The target is the reductase YffB from Methylococcus, or possibly one domain of it: MTTLTLYGIANCEACRKARQALESRGRSSCFHDLRRDGLDRLLLERMVTDLGWENLLNRRSATWRALPESIRTPLQRERALELMLEHPTLIKRPVVERAGRFFLGLADLLP

The starting binder is a nanobody, numbered sequentially along its chain: QVQLQESGGGLVQAGGSLRLSCAASGNIYSNNVMGWYRQAPGKEREFVAAIISPRLLNYADSVKGRFTISRDNAKNTVYLQMNSLKPEDTAVYYCASLDDDYWGQGTQVTVSS

Here is the predicted structure of the unmutated complex.
Amino acid sequence: MTTLTLYGIANCEACRKARQALESRGRSSCFHDLRRDGLDRLLLERMVTDLGWENLLNRRSATWRALPESIRTPLQRERALELMLEHPTLIKRPVVERAGRFFLGLADLLP
Amino acid sequence: QVQLQESGGGLVQAGGSLRLSCAASGNIYSNNVMGWYRQAPGKEREFVAAIISPRLLNYADSVKGRFTISRDNAKNTVYLQMNSLKPEDTAVYYCASLDDDYWGQGTQVTVSS
């Protein structure tokens, strides 16, 4: 079975639930903490290619709510990626990688 | 573990100034979004100011032009300079590291008429 890589933040409830769901099914997974283990432009571009930057953006985060309205509306792709690289809490969690493809959460990956 | 400690609050007459400090103990990322919030009695906590990056700051409309947020990474400290204070600014002021959801215990600011 292919090992899944979960990208997120260590203390995130959604990430904890996802890890528990995989463990209960005996599925191998690795966890990549976007703050501690890092996030570079190449990795983010791969995620954006599969998911779209608008879908990847976590508008429920405190970081998003702290942004000036003039930045949030209208937000363009390049600015969004720059913000996500600087502040990974702006990325929805978990992002799951399976065999080089990226998904939001586990719903499309578990039978 | 990060702890945030606010200081610099107190009693001041309307029109006066105060400078709040928020010292972080422990490691915080130098690019963490830091913010100030306040809560008056009987009201919900409200946003005051944030420093998202060195060139990207945000302020609540009610404090624009009077308050200035700044950051000294060498001292691991965030400041809120509060000028032209009004009685409506009376509140407990909280410092927060928004990327980590760490909050200080708060410092009281009281502005008398």

The site spans the target's Ala62–Ile71 stretch, the region from Glu86 to Thr89, and the loop residue Arg35. In the binder's CDR1, Tyr29 lies against target Arg35, Asn31 hydrogen-bonds to target Glu86 and His87, and Val33 touches His87. In CDR2, Ile52, Leu56 and Asn58 cover target Ala66, Leu67, Pro68, Ile71 and His87. CDR3 supplies Leu98 and two aspartates, Asp99 and Asp100.

All structures and binding effects here are computed, not measured. Each mutant is compared with the parent, the best design so far.

If Asp99→Tyr and Asp100→Tyr were made in CDR3, binding would probably be compromised. In the parent, Asp99 hydrogen-bonds to target Thr63, His87 and Thr89, and Asp100 forms a salt bridge with target Arg35. The mutant has no reliable pose, perhaps because bulky, neutral rings cannot replace these carboxylates.

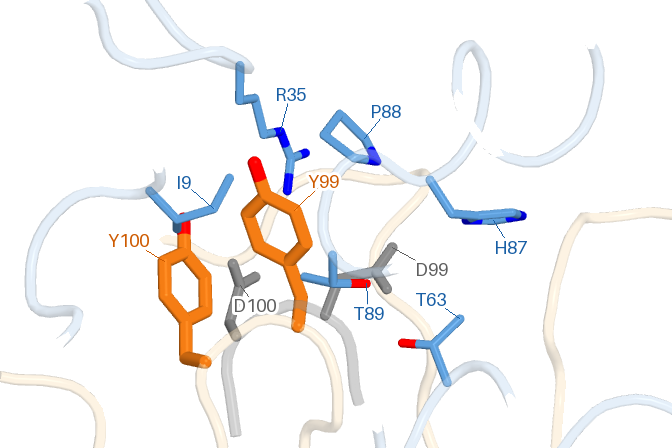
Asp99→Tyr and Asp100→Tyr near target Arg35, Thr63, His87 and Thr89, with old side chains gray, new ones orange and target residues blue. These views use one predicted model apiece and draw its polar contacts as dashes; the discussion ignores those that don't recur across predictions.

For this binder, Asn32→Thr in CDR1 with Ile52→Phe in CDR2 is predicted to help binding. Phe52 gives up isoleucine's backbone hydrogen bond to target His87, but extends its packing from Leu67 and His87 to Thr63 and Ala66. Framework Phe47 also reaches target Ala66, and Thr32 grazes target Arg35, where asparagine had no lasting contact. Fuller burial of this patch is a plausible cause, though neither mutation is tested alone. This mutant becomes the parent.

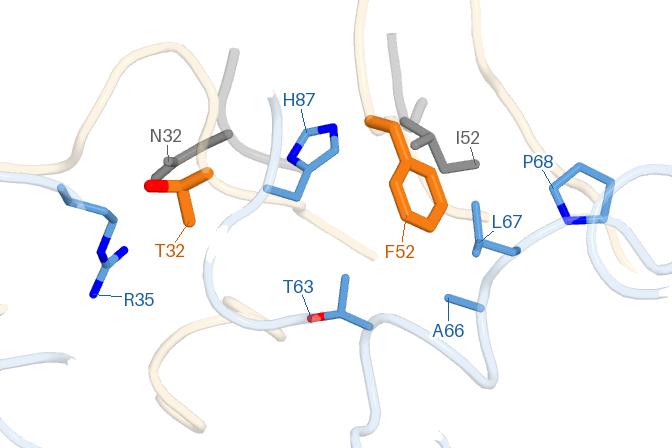
Ile52→Phe and Asn32→Thr with target Arg35, Thr63, Ala66, Leu67 and His87.

With Phe52→Pro and Leu56→Phe introduced, predicted affinity falls sharply. No dependable pose emerges. Proline removes the packing ring and may distort CDR2, while phenylalanine may not fit where Leu56 rests on target Pro68 and Ile71.

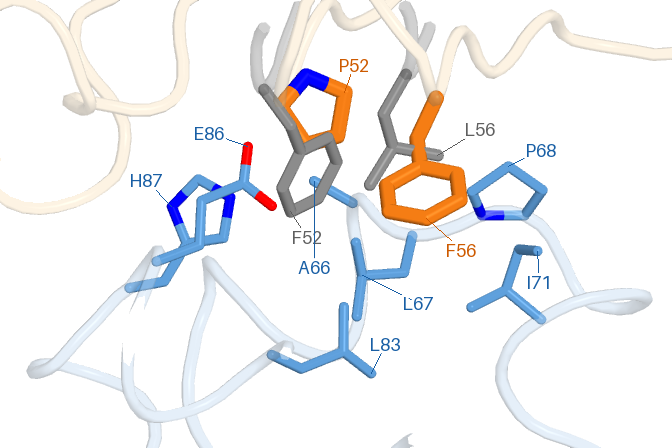
Phe52→Pro and Leu56→Phe with target Ala66, Leu67, Pro68, Ile71 and His87.

Were Phe52→Asp and Asp100→Phe made, binding would probably be badly compromised. Asp52 brings a negative charge close to target Glu86, and Phe100 merely lies against target Arg35, without the salt bridge. The binder shifts, gaining bonds to target Ala62 and Thr89 but losing contacts from Tyr29, Asn31 and Val33. Both changes look electrostatically unfavorable.

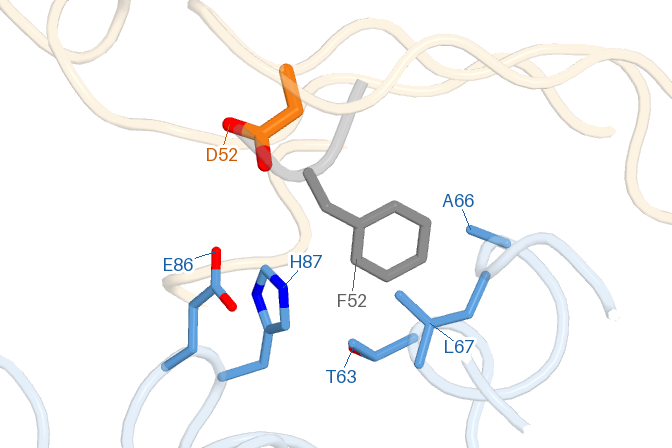
Phe52→Asp with target Thr63, Ala66, Leu67, Glu86 and His87.

Phe52→Met with Asp99→Val is predicted to hinder binding greatly. The modelling cannot place this mutant with confidence. Methionine is hydrophobic but lacks the flat ring, and valine cannot make Asp99's side-chain hydrogen bonds to target Thr63 and Thr89. Either loss could be responsible.

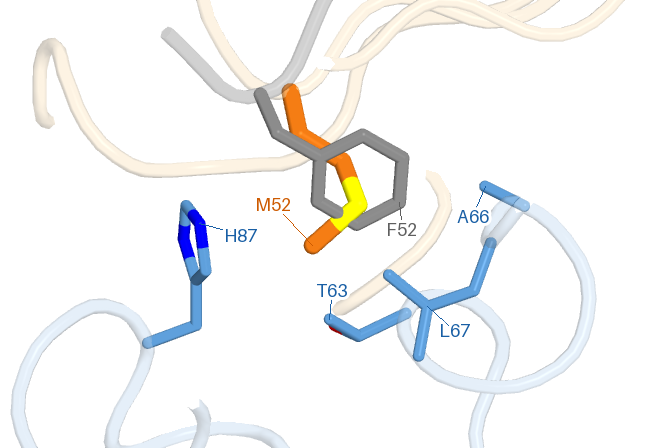
Phe52→Met with target Thr63, Ala66, Leu67 and His87.

With Asn31→Tyr and Phe52→Val in place, predicted affinity drops. Tyr31 trades the hydrogen bond to target Glu86's backbone for packing on target Arg35, which binder Tyr29 no longer touches. Val52 regains the backbone bond to target His87 but misses Thr63, and Phe47 leaves target Ala66. New contacts from Asn58 and Asp99 apparently do not compensate.

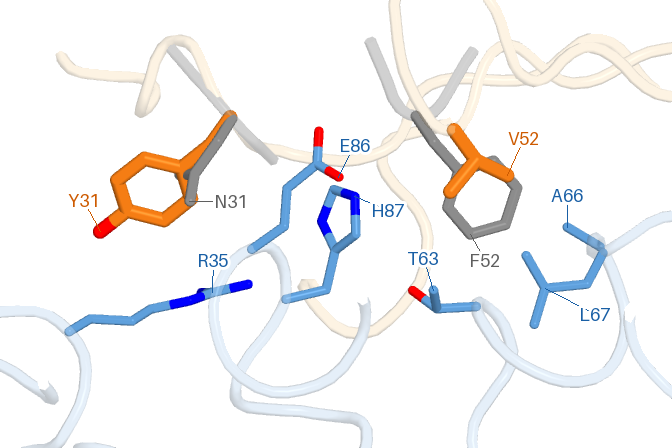
Phe52→Val and Asn31→Tyr with target Arg35, Thr63, Ala66, Glu86 and His87.

If Asn31→His and Phe52→Ser were made, binding would probably suffer severely. There is no trustworthy pose to inspect. Serine offers little surface to the patch around target Leu67, and histidine may not reproduce asparagine's bond to target Glu86.

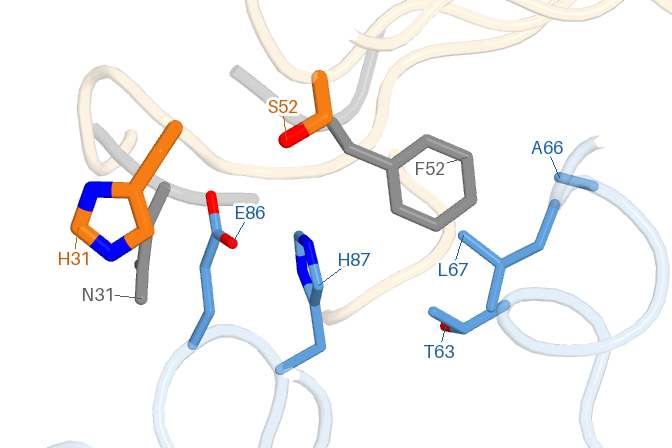
Phe52→Ser and Asn31→His with target Ala66, Leu67, Glu86 and His87.

Tyr29→Ser with Leu56→Pro is expected to hinder binding heavily. Again the pose is uncertain. The pair removes the ring on target Arg35 and the leucine on target Pro68 and Ile71, likely loosening two separate parts of the interface.

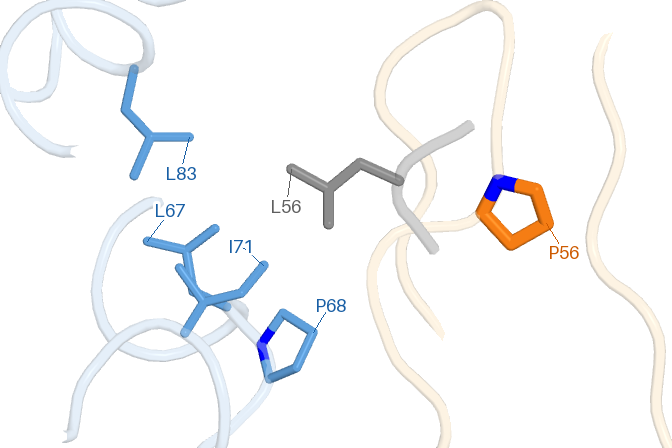
Leu56→Pro, laid onto the parent's pose, with target Leu67, Pro68 and Ile71.

With Phe52→Tyr and Asn58→Tyr introduced, computed affinity falls steeply. Tyr52 hydrogen-bonds to the backbone of target Thr63 and Leu67 but stops packing on Ala66. Tyr58 loses asparagine's bond to the target's Ala66 backbone and spreads over Leu67, Pro68 and Ile71, while binder Leu56 loses target Pro68. Crowding is possible, but these ample contacts do not explain so large a loss.

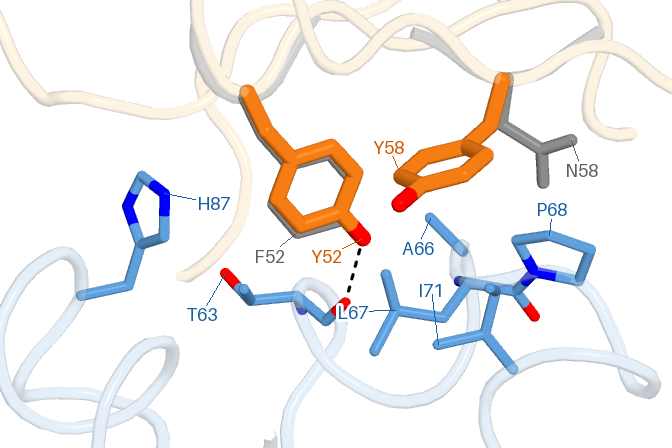
Phe52→Tyr and Asn58→Tyr with target Thr63, Ala66, Leu67, Pro68 and Ile71.

If Leu98→Phe and Asp100→Met were made, binding would probably be impaired. Phe98 stays on target Ala62, exchanging Thr63 for Ala66. Met100 finds no stable partner, so the missing salt bridge to target Arg35 is the likelier cost.

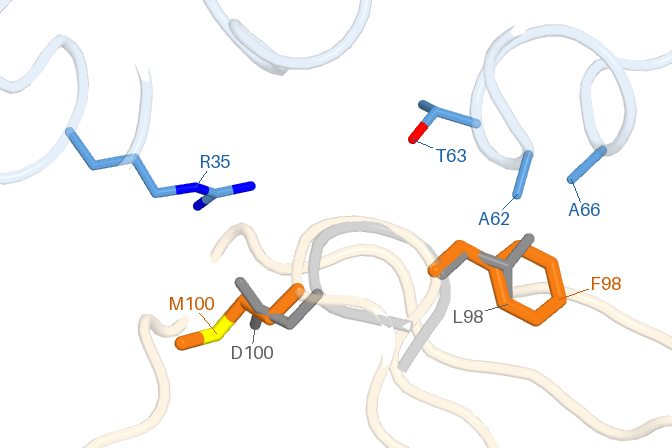
Leu98→Phe and Asp100→Met with target Arg35, Ala62, Thr63 and Ala66.

For this binder, Arg55→Thr with Leu57→Thr in CDR2 is predicted to aid binding. Position 55 has no persistent target contact before or after, and 57 only brushes target Pro68. Over in CDR3, Asp99 loses its bond to target Thr89 but gains packing on Ser61 and Ala62 and a bond to Ala62's backbone. The benefit seems indirect, perhaps through how the loops settle. Both threonines are carried forward.

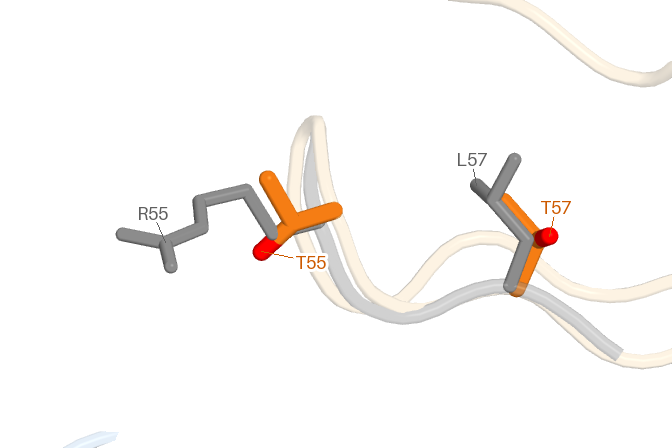
Arg55→Thr and Leu57→Thr, with no target residue near enough to draw.

With Thr32→Tyr and Asp99→Asn introduced, predicted affinity drops a long way. Tyr32 loses threonine's light touch on target Arg35. Asn99, aspartate's neutral counterpart, loses the hydrogen bonds to target Ala62 and Thr63 and only skims the surface. The pose moves, costing Tyr29 and Asn31 their contacts. The charge at 99 may matter, although the bulk at 32 could also drive the shift.

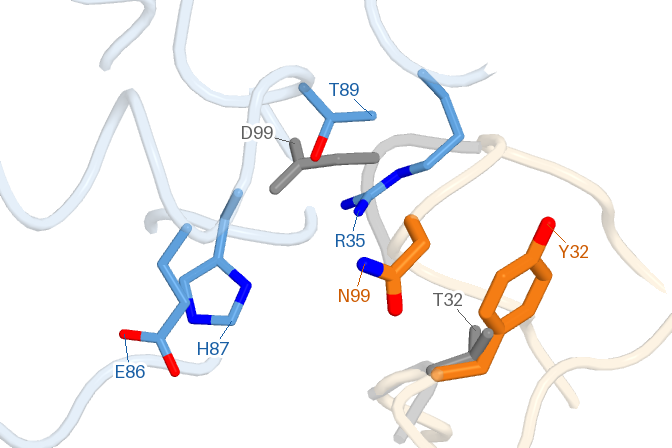
Asp99→Asn and Thr32→Tyr, with the parent laid onto the new pose, beside target Arg35, Glu86, His87 and Thr89.

If Ser30→Pro in CDR1 and Asp101→Gly in CDR3 were made, binding would probably be improved. Neither old residue holds the target, nor does Pro30, and Gly101 just grazes target Asn11. Contacts explain little here; proline may stiffen CDR1, or glycine may let CDR3 settle closer. This mutant is the new parent.

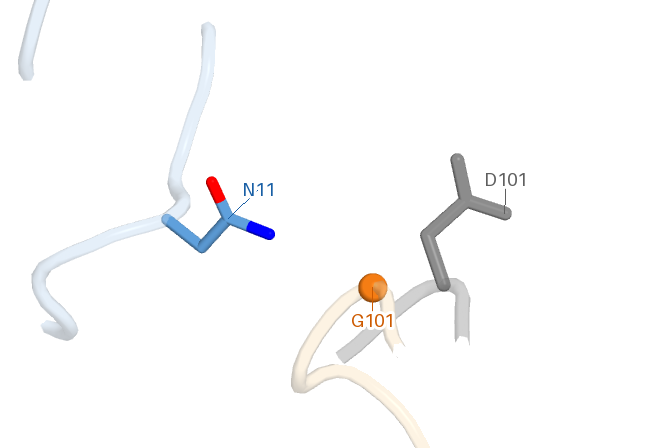
Asp101→Gly beside target Asn11.

Leu98→Gln with Asp99→Leu is predicted to hinder binding markedly. Gln98 only brushes target Ala62 and Thr63, where leucine packed. Leu99 keeps contact with target Thr89 but none of aspartate's hydrogen bonds. Asn58 and Asp100 also lose bonds, to target Leu67 and Asn11 respectively. Reversing the nonpolar and polar roles of these neighbors seems to suit neither spot.

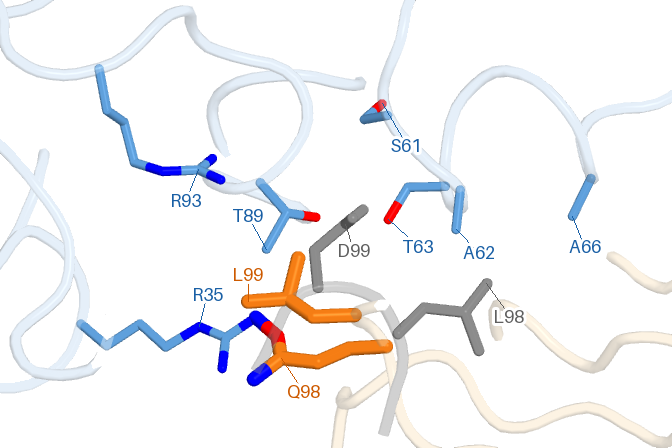
Leu98→Gln and Asp99→Leu with target Ser61, Ala62, Thr63 and Thr89.

With Phe52→Ile and Asn58→Arg introduced, modelled affinity falls sharply. Ile52 recovers its backbone bond to target His87 but leaves Thr63. Arg58 bonds to the backbone of target Arg65, giving up asparagine's bonds to Ala66 and Leu67 and its packing on Pro68. Binder Phe47 and Leu98 lose contacts too. A short amide probably fits this stretch of backbone better.

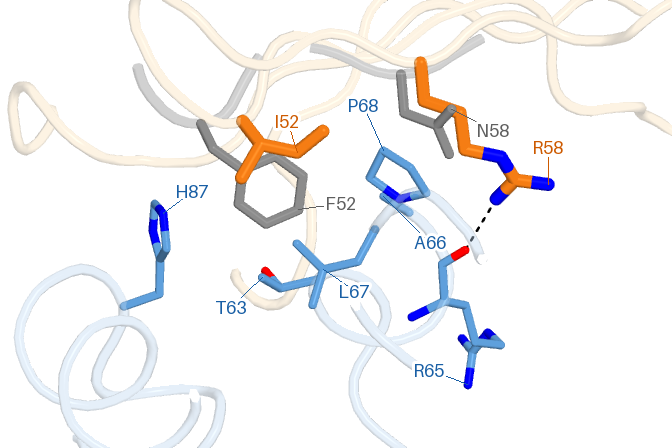
Phe52→Ile and Asn58→Arg with target Thr63, Arg65, Ala66, Leu67 and Pro68.

If Leu56→Ser and Leu98→His were made, binding would probably be much weaker. Ser56 no longer holds target Pro68 or Ile71, and His98 keeps target Ala62 but not Thr63. Val33, Phe52 and Asn58 also lose contacts, suggesting that the leucines help seat the wider interface.

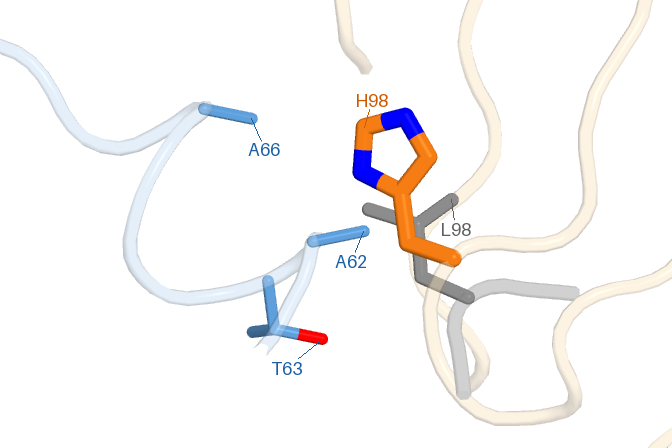
Leu98→His with target Ala62, Thr63 and Ala66.

The best design carries Ser30→Pro, Asn32→Thr, Ile52→Phe, Arg55→Thr, Leu57→Thr and Asp101→Gly: QVQLQESGGGLVQAGGSLRLSCAASGNIYPNTVMGWYRQAPGKEREFVAAIFSPTLTNYADSVKGRFTISRDNAKNTVYLQMNSLKPEDTAVYYCASLDDGYWGQGTQVTVSS

It is predicted to bind far better than the starting nanobody, with a confidently modelled interface in which Thr32 now hydrogen-bonds to target Arg35.

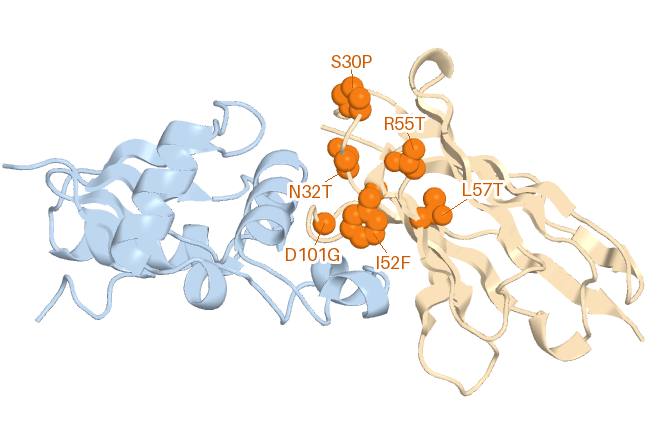
The final complex, with the target pale blue, the binder pale orange and the changed side chains as orange spheres.

Because all mutations come in pairs, single-position preferences are inferences. The predictions favor a nonpolar center, with phenylalanine at binder position 52 over target Thr63, Ala66, Leu67 and His87. They favor leucines on either side, at 56 on target Pro68 and Ile71 and at 98 on target Ala62 and Thr63.

Around these, they favor short polar side chains: Asn31 and Asn58 bonding to target backbone, Asp99 at target Ala62 and Thr63, and Asp100 paired with target Arg35, which binder Tyr29 also covers. They disfavor neutralizing either aspartate, making either leucine polar, enlarging either asparagine, or placing an acid near target Glu86. The more promising room for change lies at the margins, at binder positions such as 30, 55, 57 and 101.